An arginine near the end of the target chain marks this site, its long, positively charged side chain projecting from an otherwise largely hydrophobic strand. The target is a seven-bladed beta-propeller lactonase from Bosea sp. CRIB-10. All structures and binding outcomes here are computed rather than measured.

Target sequence: MTMRAPALKAREGAGCRHIAFHPSKPLAYLANELDSTITTYAWDSEKGVLTPLQIVPAAPQDFTGDNTAAGIATSSDGRFLYVSNRGHDSIAISAIGAENGLLKSDSWTSTQGKQPRFFALSPTGDHLYAANENSDTIVDLAIDRISGRLTPTAQIIRTGSPTCIVFRHA

Starting 72-residue minibinder: RRPRYRLYVRPFEDGGETWYRVALVLEGDEATLYIFFAPTKNPERTRREFIEQGLIDADEEPIDDEEVFALQ

Here is the predicted structure of the unmutated complex.
Amino acid sequence: MTMRAPALKAREGAGCRHIAFHPSKPLAYLANELDSTITTYAWDSEKGVLTPLQIVPAAPQDFTGDNTAAGIATSSDGRFLYVSNRGHDSIAISAIGAENGLLKSDSWTSTQGKQPRFFALSPTGDHLYAANENSDTIVDLAIDRISGRLTPTAQIIRTGSPTCIVFRHA
Amino acid sequence: RRPRYRLYVRPFEDGGETWYRVALVLEGDEATLYIFFAPTKNPERTRREFIEQGLIDADEEPIDDEEVFALQ
């Protein structure tokens, strides 16, 4: 599989919809929407070549409904990977192996809405904002910096048809 | 305690009608969060809904700032 160099950004501070690159290792993670899986690739940035290393499920294996994996992003320190699930309506949290960069599924946190199409991580790594397309909500989830796990903060923006979430560094 | 957003509202003309761009902005120590919404014809209803949700302060007027909406 050959890909162009990573210049694919929607907006600063927002995760790519389909692919996230590890911040320090030559690795990429792809959300496979139709299969609801996440593939880890070794990435040769000079040639644009991706070599598959691992595939893990995006949704919990006991979930029987329809699911589409959607947004994907790494934490800025490269320890965690986040993927949104449209159907299960959750953020999947995976630990990234410190040495090998491989994924270990950890947990799933409800976005408290329907069809979380995209999300954004705060630059400080302490908040995740999930946009629920079919319930017109943005939900703020606090990130535990040690475990990478998400906890709802009870901050929910209802109404207004959110179209974009942007972070700008001070 | 809930973080407080600042409401930004800016009018624009489309098809001979006045529409309003709407954003909520939360300033943090290291970064500022911007949430943009679809344009509305009723920004006062939108403001009321944000007040009722505790997202903005009723005592603060919306800010008209072209540079905020240029980030979109």

The binder's third strand, residues 31 to 37, pairs with the target from Thr163 to that arginine, Arg168. Each candidate alters the template, the best binder so far.

## Candidate 1: Gln72

We change glutamine 72 to tyrosine at the binder's tip, where the backbone hydrogen-bonds to the target's Arg11. After this substitution, the binder is predicted to bind more loosely. No reliable pose emerges, so the cause is unclear.

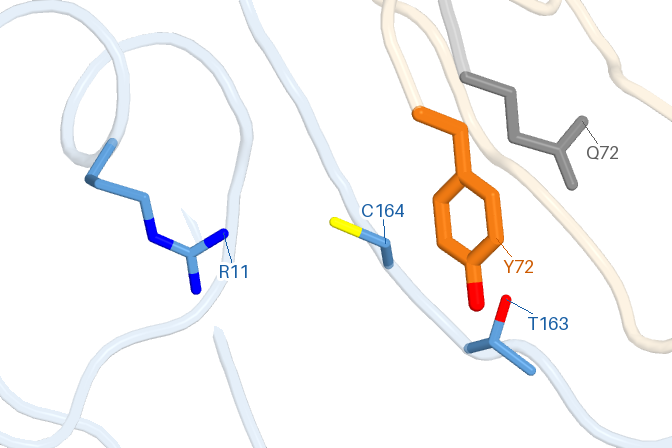
Glutamine 72 to tyrosine near Arg11, Thr163 and Cys164, with the old side chain gray, the new one orange and target residues blue. These views use one predicted model apiece and draw its polar contacts as dashes; the text follows the consensus of the predictions, so the two can differ.

## Candidate 2: Phe36 and Gln53

This candidate combines phenylalanine 36 to threonine with glutamine 53 to asparagine. Phe36 hydrogen-bonds through its backbone to the target's Thr163 and Cys164 and rests against Cys164 and Val166. Gln53, in the helix, hydrogen-bonds to the backbone of the target's Arg158.

With both, the binder is expected to rank far below the template. Its placement is uncertain; either shorter side chain may fail to reach its partners.

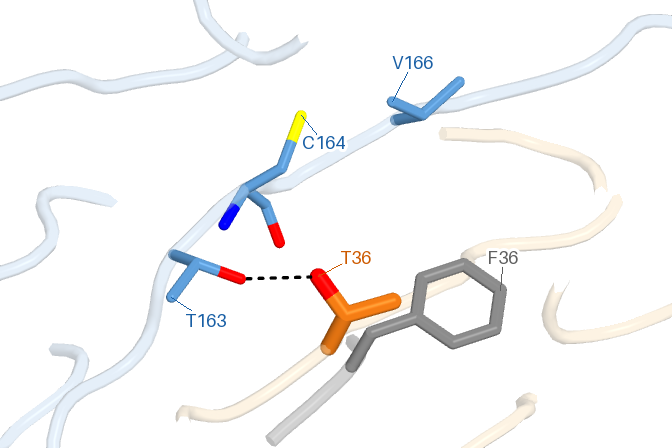
Phenylalanine 36 to threonine beside the target's Thr163, Cys164 and Val166.

## Candidate 3: Glu30 and Phe36

Here we change glutamate 30 to leucine and phenylalanine 36 to leucine. Glu30, in a loop, touches the target's Thr124 and pairs with the Ala170 backbone, while Phe36 covers Cys164 and Val166. The substitutions are predicted to reduce affinity. The model gives no dependable pose, and their effects cannot be separated here.

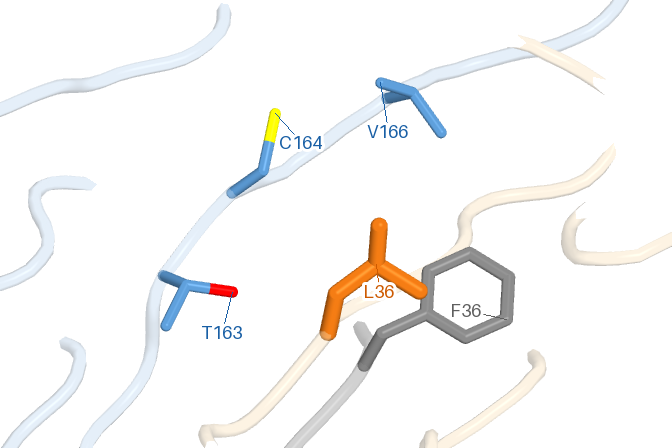
Phenylalanine 36 to leucine beside the target's Thr163, Cys164 and Val166.

## Candidate 4: Pro3 and Ile35

Proline 3 to arginine alters a loop residue touching the target's Gln155, and isoleucine 35 to alanine alters a strand residue touching its Ile138. Under this pair, the interface is expected to weaken. The pose is unresolved, though lost hydrophobic bulk or a floppier loop could contribute.

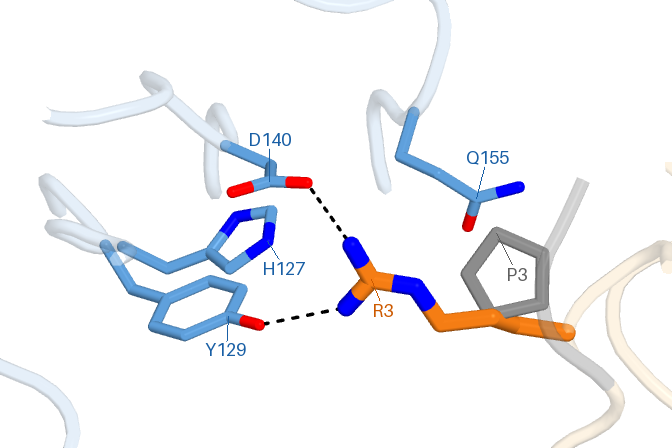
Proline 3 to arginine near the target's His127, Tyr129, Asp140 and Gln155.

## Candidate 5: Thr32

We change threonine 32 to serine, where the binder's backbone pairs with the target's Arg168. The change seems to do nothing to predicted binding. Serine keeps the pairing, which needs no particular side chain, although the binder's Glu30 leaves the target's Thr124. The starting design remains the template.

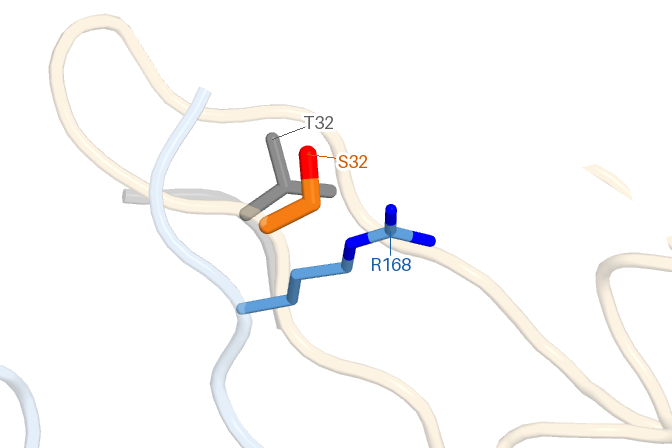
Threonine 32 to serine beside the target's Arg168.

## Candidate 6: Phe37

Now consider phenylalanine 37 to leucine, replacing a ring that lies against the target's Ile157, Gly160 and Pro162. The prediction is enhanced binding, and this becomes the template.

Leu37 settles against the target's Thr159 and Pro162, while the binder's Glu49 loses its hydrogen bond to Thr159. A smaller hydrophobic side chain may fit this loop more comfortably.

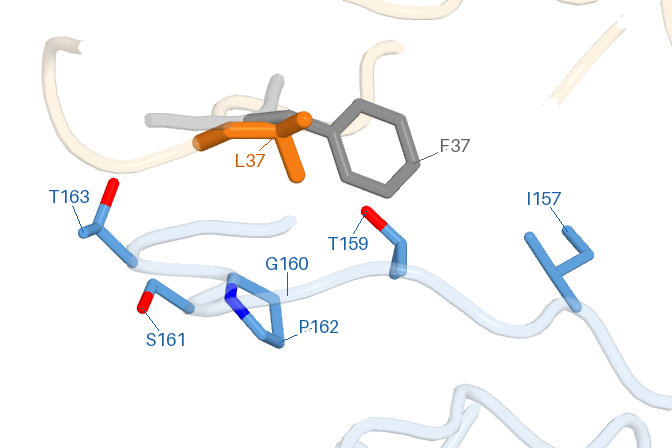
Phenylalanine 37 to leucine beside the target's Ile157, Thr159, Gly160 and Pro162.

## Candidate 7: Leu71 and Gln72

Leucine 71 to aspartate comes with glutamine 72 to leucine. In this tail, Leu71 leans on the target's Arg168, and Gln72 now only grazes its Arg11 and Thr163. After both substitutions, the binder is predicted to bind tighter, and we carry them forward.

Asp71 forms a salt bridge with Arg168, while Leu72 finds no lasting partner. The binder's Ala31 gains the target's Phe167, and its Leu33 and Ile35 gain Ile165, although contacts with the target's Tyr129, Val166 and Ala170 are lost. Pairing opposite charges is a plausible reason, but neither substitution is tested alone.

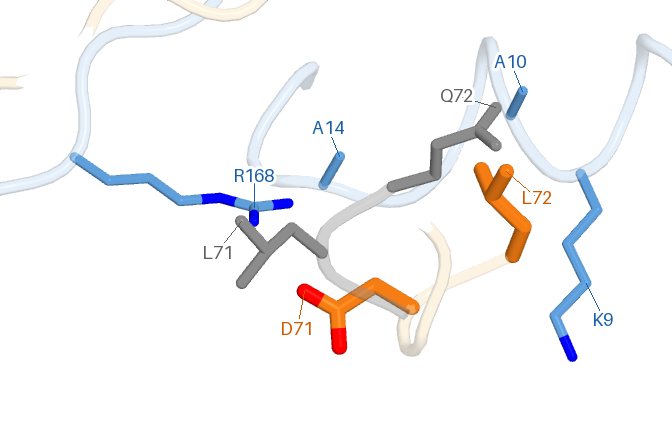
Leucine 71 to aspartate and glutamine 72 to leucine near the target's Lys9, Ala10, Ala14 and Arg168, with the old binder overlaid on the new pose.

## Candidate 8: Phe36

We try phenylalanine 36 to leucine alone, replacing the ring against the target's Cys164. With leucine, the binder is expected to rank below the template. The backbone bonds and Cys164 contact survive, so the contacts do not explain it. Perhaps the broad ring covers this surface better, which would also fit candidates 2 and 3.

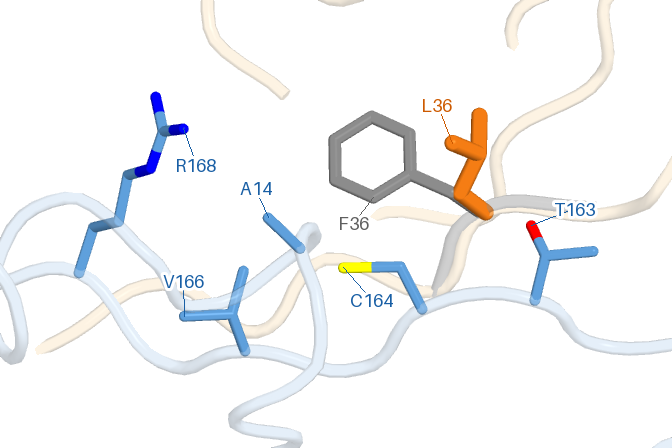
Phenylalanine 36 to leucine near the target's Thr163, Cys164, Val166 and Arg168.

## Candidate 9: Leu33 and Tyr34

We change leucine 33 to glutamine and tyrosine 34 to glutamate. Leu33 touches the target's Ile165 and Phe167; Tyr34 pairs with its Val166 backbone and lies along Arg168. The substitutions are predicted to reduce affinity sharply.

Gln33 keeps Phe167 but loses Ile165. Glu34 forms salt bridges with the target's Arg11 and Arg168, and the binder's Asp71 switches from Arg168 to Arg11. The added charge pairing probably cannot repay the lost hydrophobic cover.

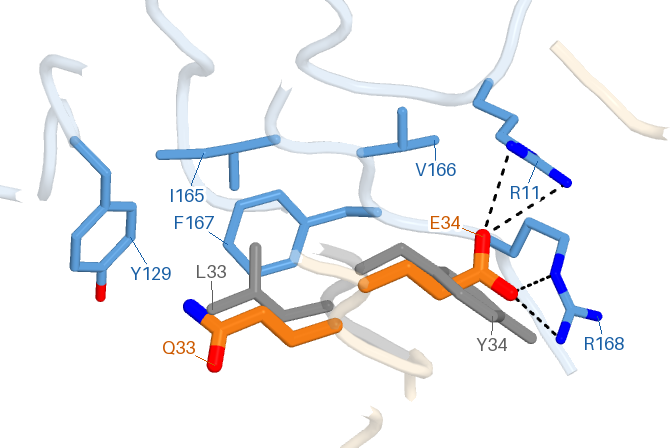
Tyrosine 34 to glutamate and leucine 33 to glutamine near the target's Arg11, Ile165, Phe167 and Arg168.

## Candidate 10: Tyr34 and Asp71

Tyrosine 34 to phenylalanine and aspartate 71 to alanine alter two partners of the target's Arg168, a ring and an acid. Under these substitutions, the interface is expected to weaken.

Phe34 keeps Arg168 and adds side-chain contact with the target's Val166, but Ala71 merely brushes its Ala14. The missing salt bridge may be responsible, though the tyrosine hydroxyl could matter too.

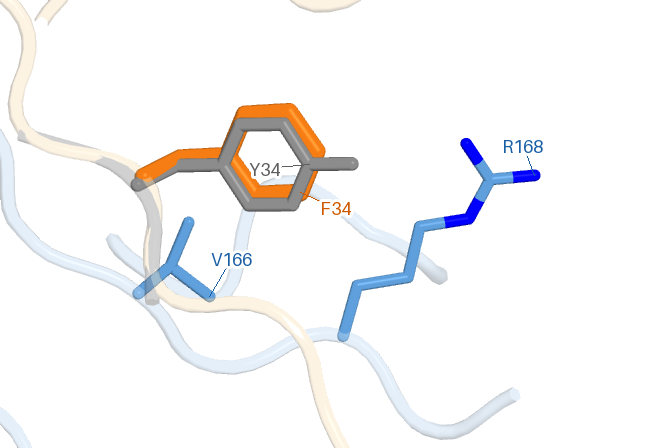
Tyrosine 34 to phenylalanine beside the target's Val166 and Arg168.

## Candidate 11: Phe12 and Leu33

We change phenylalanine 12 to tryptophan and leucine 33 to tryptophan. Phe12, in the first strand, has no persistent target contact; Leu33 touches the target's Ile165 and Phe167. The pair seems to hurt predicted binding badly.

Trp33 keeps both partners and reaches the target's Tyr129, but the binder's Ile35 loses Ile165 and its Leu55 loses Ile157. The large ring may prop the surfaces apart, or Trp12, still off the interface, may disturb the fold.

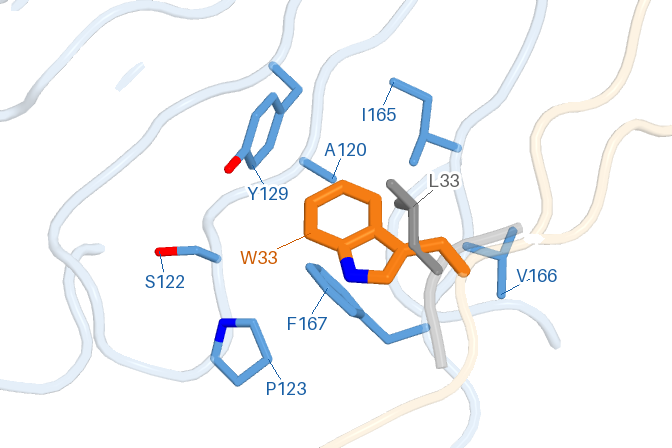
Leucine 33 to tryptophan near the target's Pro123, Tyr129, Ile165 and Phe167.

## Candidate 12: Arg21

Next is arginine 21 to leucine, at a second-strand position without a regular target partner. The prediction is greatly reduced binding, with no trustworthy pose. Interface contacts offer no explanation; the arginine may support the binder's own structure.

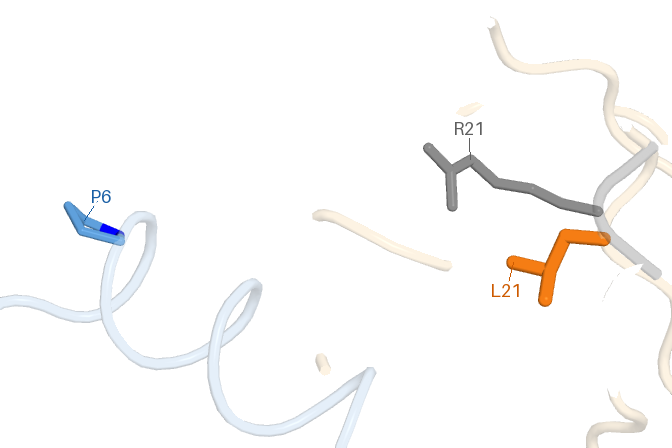
Arginine 21 to leucine near the target's Pro6.

## Candidate 13: Asp14 and Asp71

Aspartate 14 to serine accompanies aspartate 71 to methionine. The binder's Asp14, in the first strand, stays off the target, while Asp71 bridges to the target's Arg168. After both substitutions, the binder is predicted to bind far more loosely.

Met71 touches Arg168 but cannot pair with its charge, and the target's Ile165 loses the binder's Leu33 and Ile35. This again suggests an acid suits position 71, though Ser14, also off the interface, may contribute.

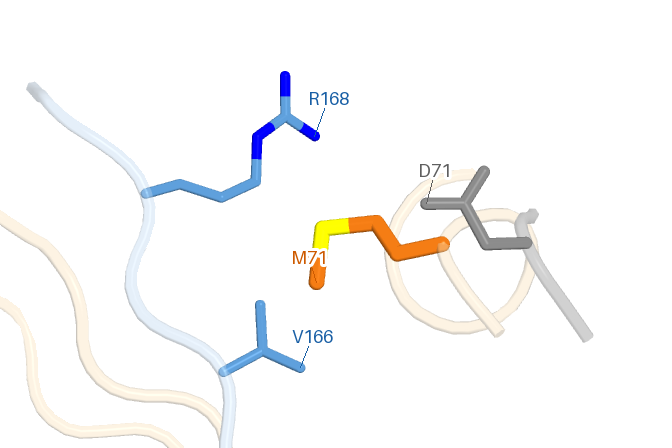
Aspartate 71 to methionine near the target's Val166 and Arg168, with the old binder overlaid on the new pose.

## Candidate 14: Thr32

We revisit threonine 32 to serine, still paired with the backbone of the target's Arg168. With serine, the binder is expected to rank alongside the template, which we keep. The pairing holds, and the binder's Glu30 regains the target's Ala170. Asp71 loses its salt bridge, however, which cautions against crediting too much to that interaction.

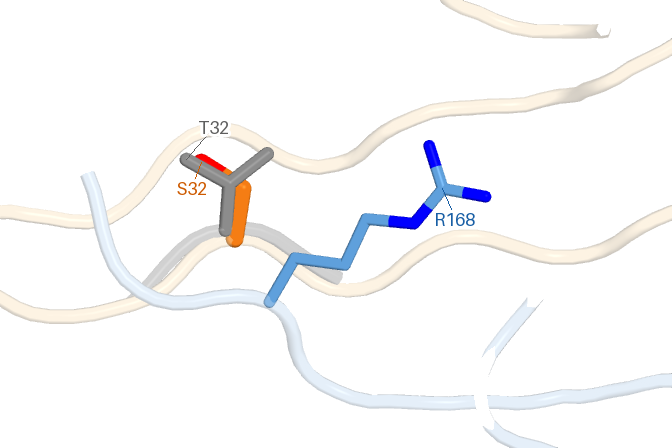
Threonine 32 to serine next to the target's Arg168.

## Candidate 15: Pro39

Proline 39 to leucine alters the loop after the pairing strand, at a residue with no sustained target contact. The substitution is predicted to reduce affinity greatly.

Leu39 touches the target's Pro6 and Thr163 and bonds to its Ser161 backbone, but the pose shifts: the binder's Leu33 replaces Thr32 as the backbone partner of Arg168. Proline's rigidity may help hold the strands in register.

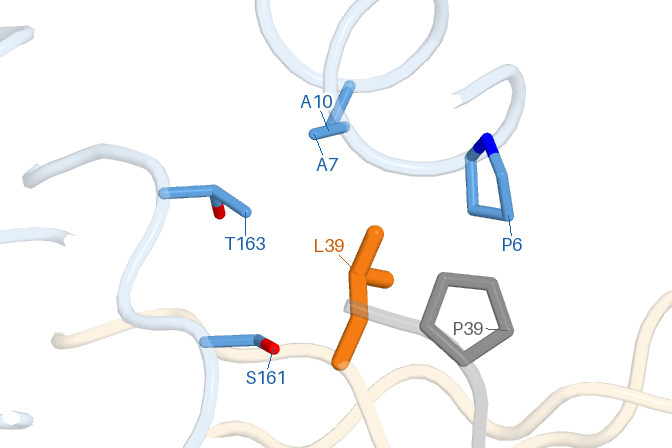
Proline 39 to leucine near the target's Pro6, Ser161 and Thr163.

## Candidate 16: Thr46

We change threonine 46 to histidine, at a helix position that makes no consistent target contact. Under this substitution, the interface is expected to strengthen, and we keep it. His46 only skims the target's Thr159 and Gly160. It may help cover that loop, but such light contact explains little.

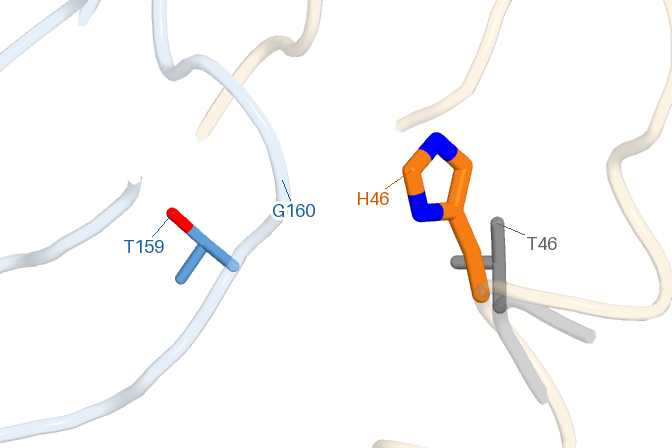
Threonine 46 to histidine near the target's Thr159 and Gly160.

## What this target wants

The best design is candidate 16, carrying Leu37, His46, Asp71 and Leu72. It is predicted to bind far better than the start, through a confidently modelled interface.

Final sequence: RRPRYRLYVRPFEDGGETWYRVALVLEGDEATLYIFLAPTKNPERHRREFIEQGLIDADEEPIDDEEVFADL

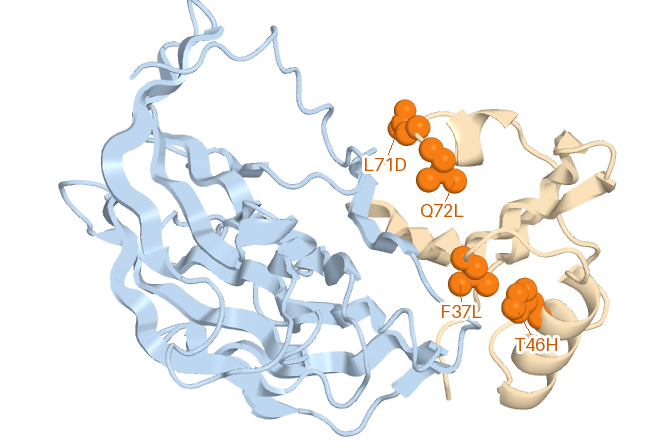
The final complex, with the target pale blue, the binder pale orange and side chains that differ from the start as orange spheres.

The predictions favor a binder strand whose backbone, at positions 32, 34, 36 and 38, pairs with the target from Arg168 back to Ser161. Position 32 accepts threonine or serine. The favored designs have medium hydrophobic side chains at 33 and 35 against the target's Ile138, Ile165 and Phe167, and phenylalanine at 36 over its Cys164. The target's Arg168 appears to suit a ring at 34 and an acid at 71, although that evidence comes from paired substitutions.

Near the target's Thr159, the predictions favor leucine at 37 and histidine at 46. The binder's Tyr5, Phe50, Gln53 and Leu55 complete the cover of target residues 157 to 159.

The predictions argue against shrinking Phe36 and, less directly, against polar or oversized residues at 33. They also disfavor leucine in place of the binder's Arg21 or Pro39, even though neither holds the target directly.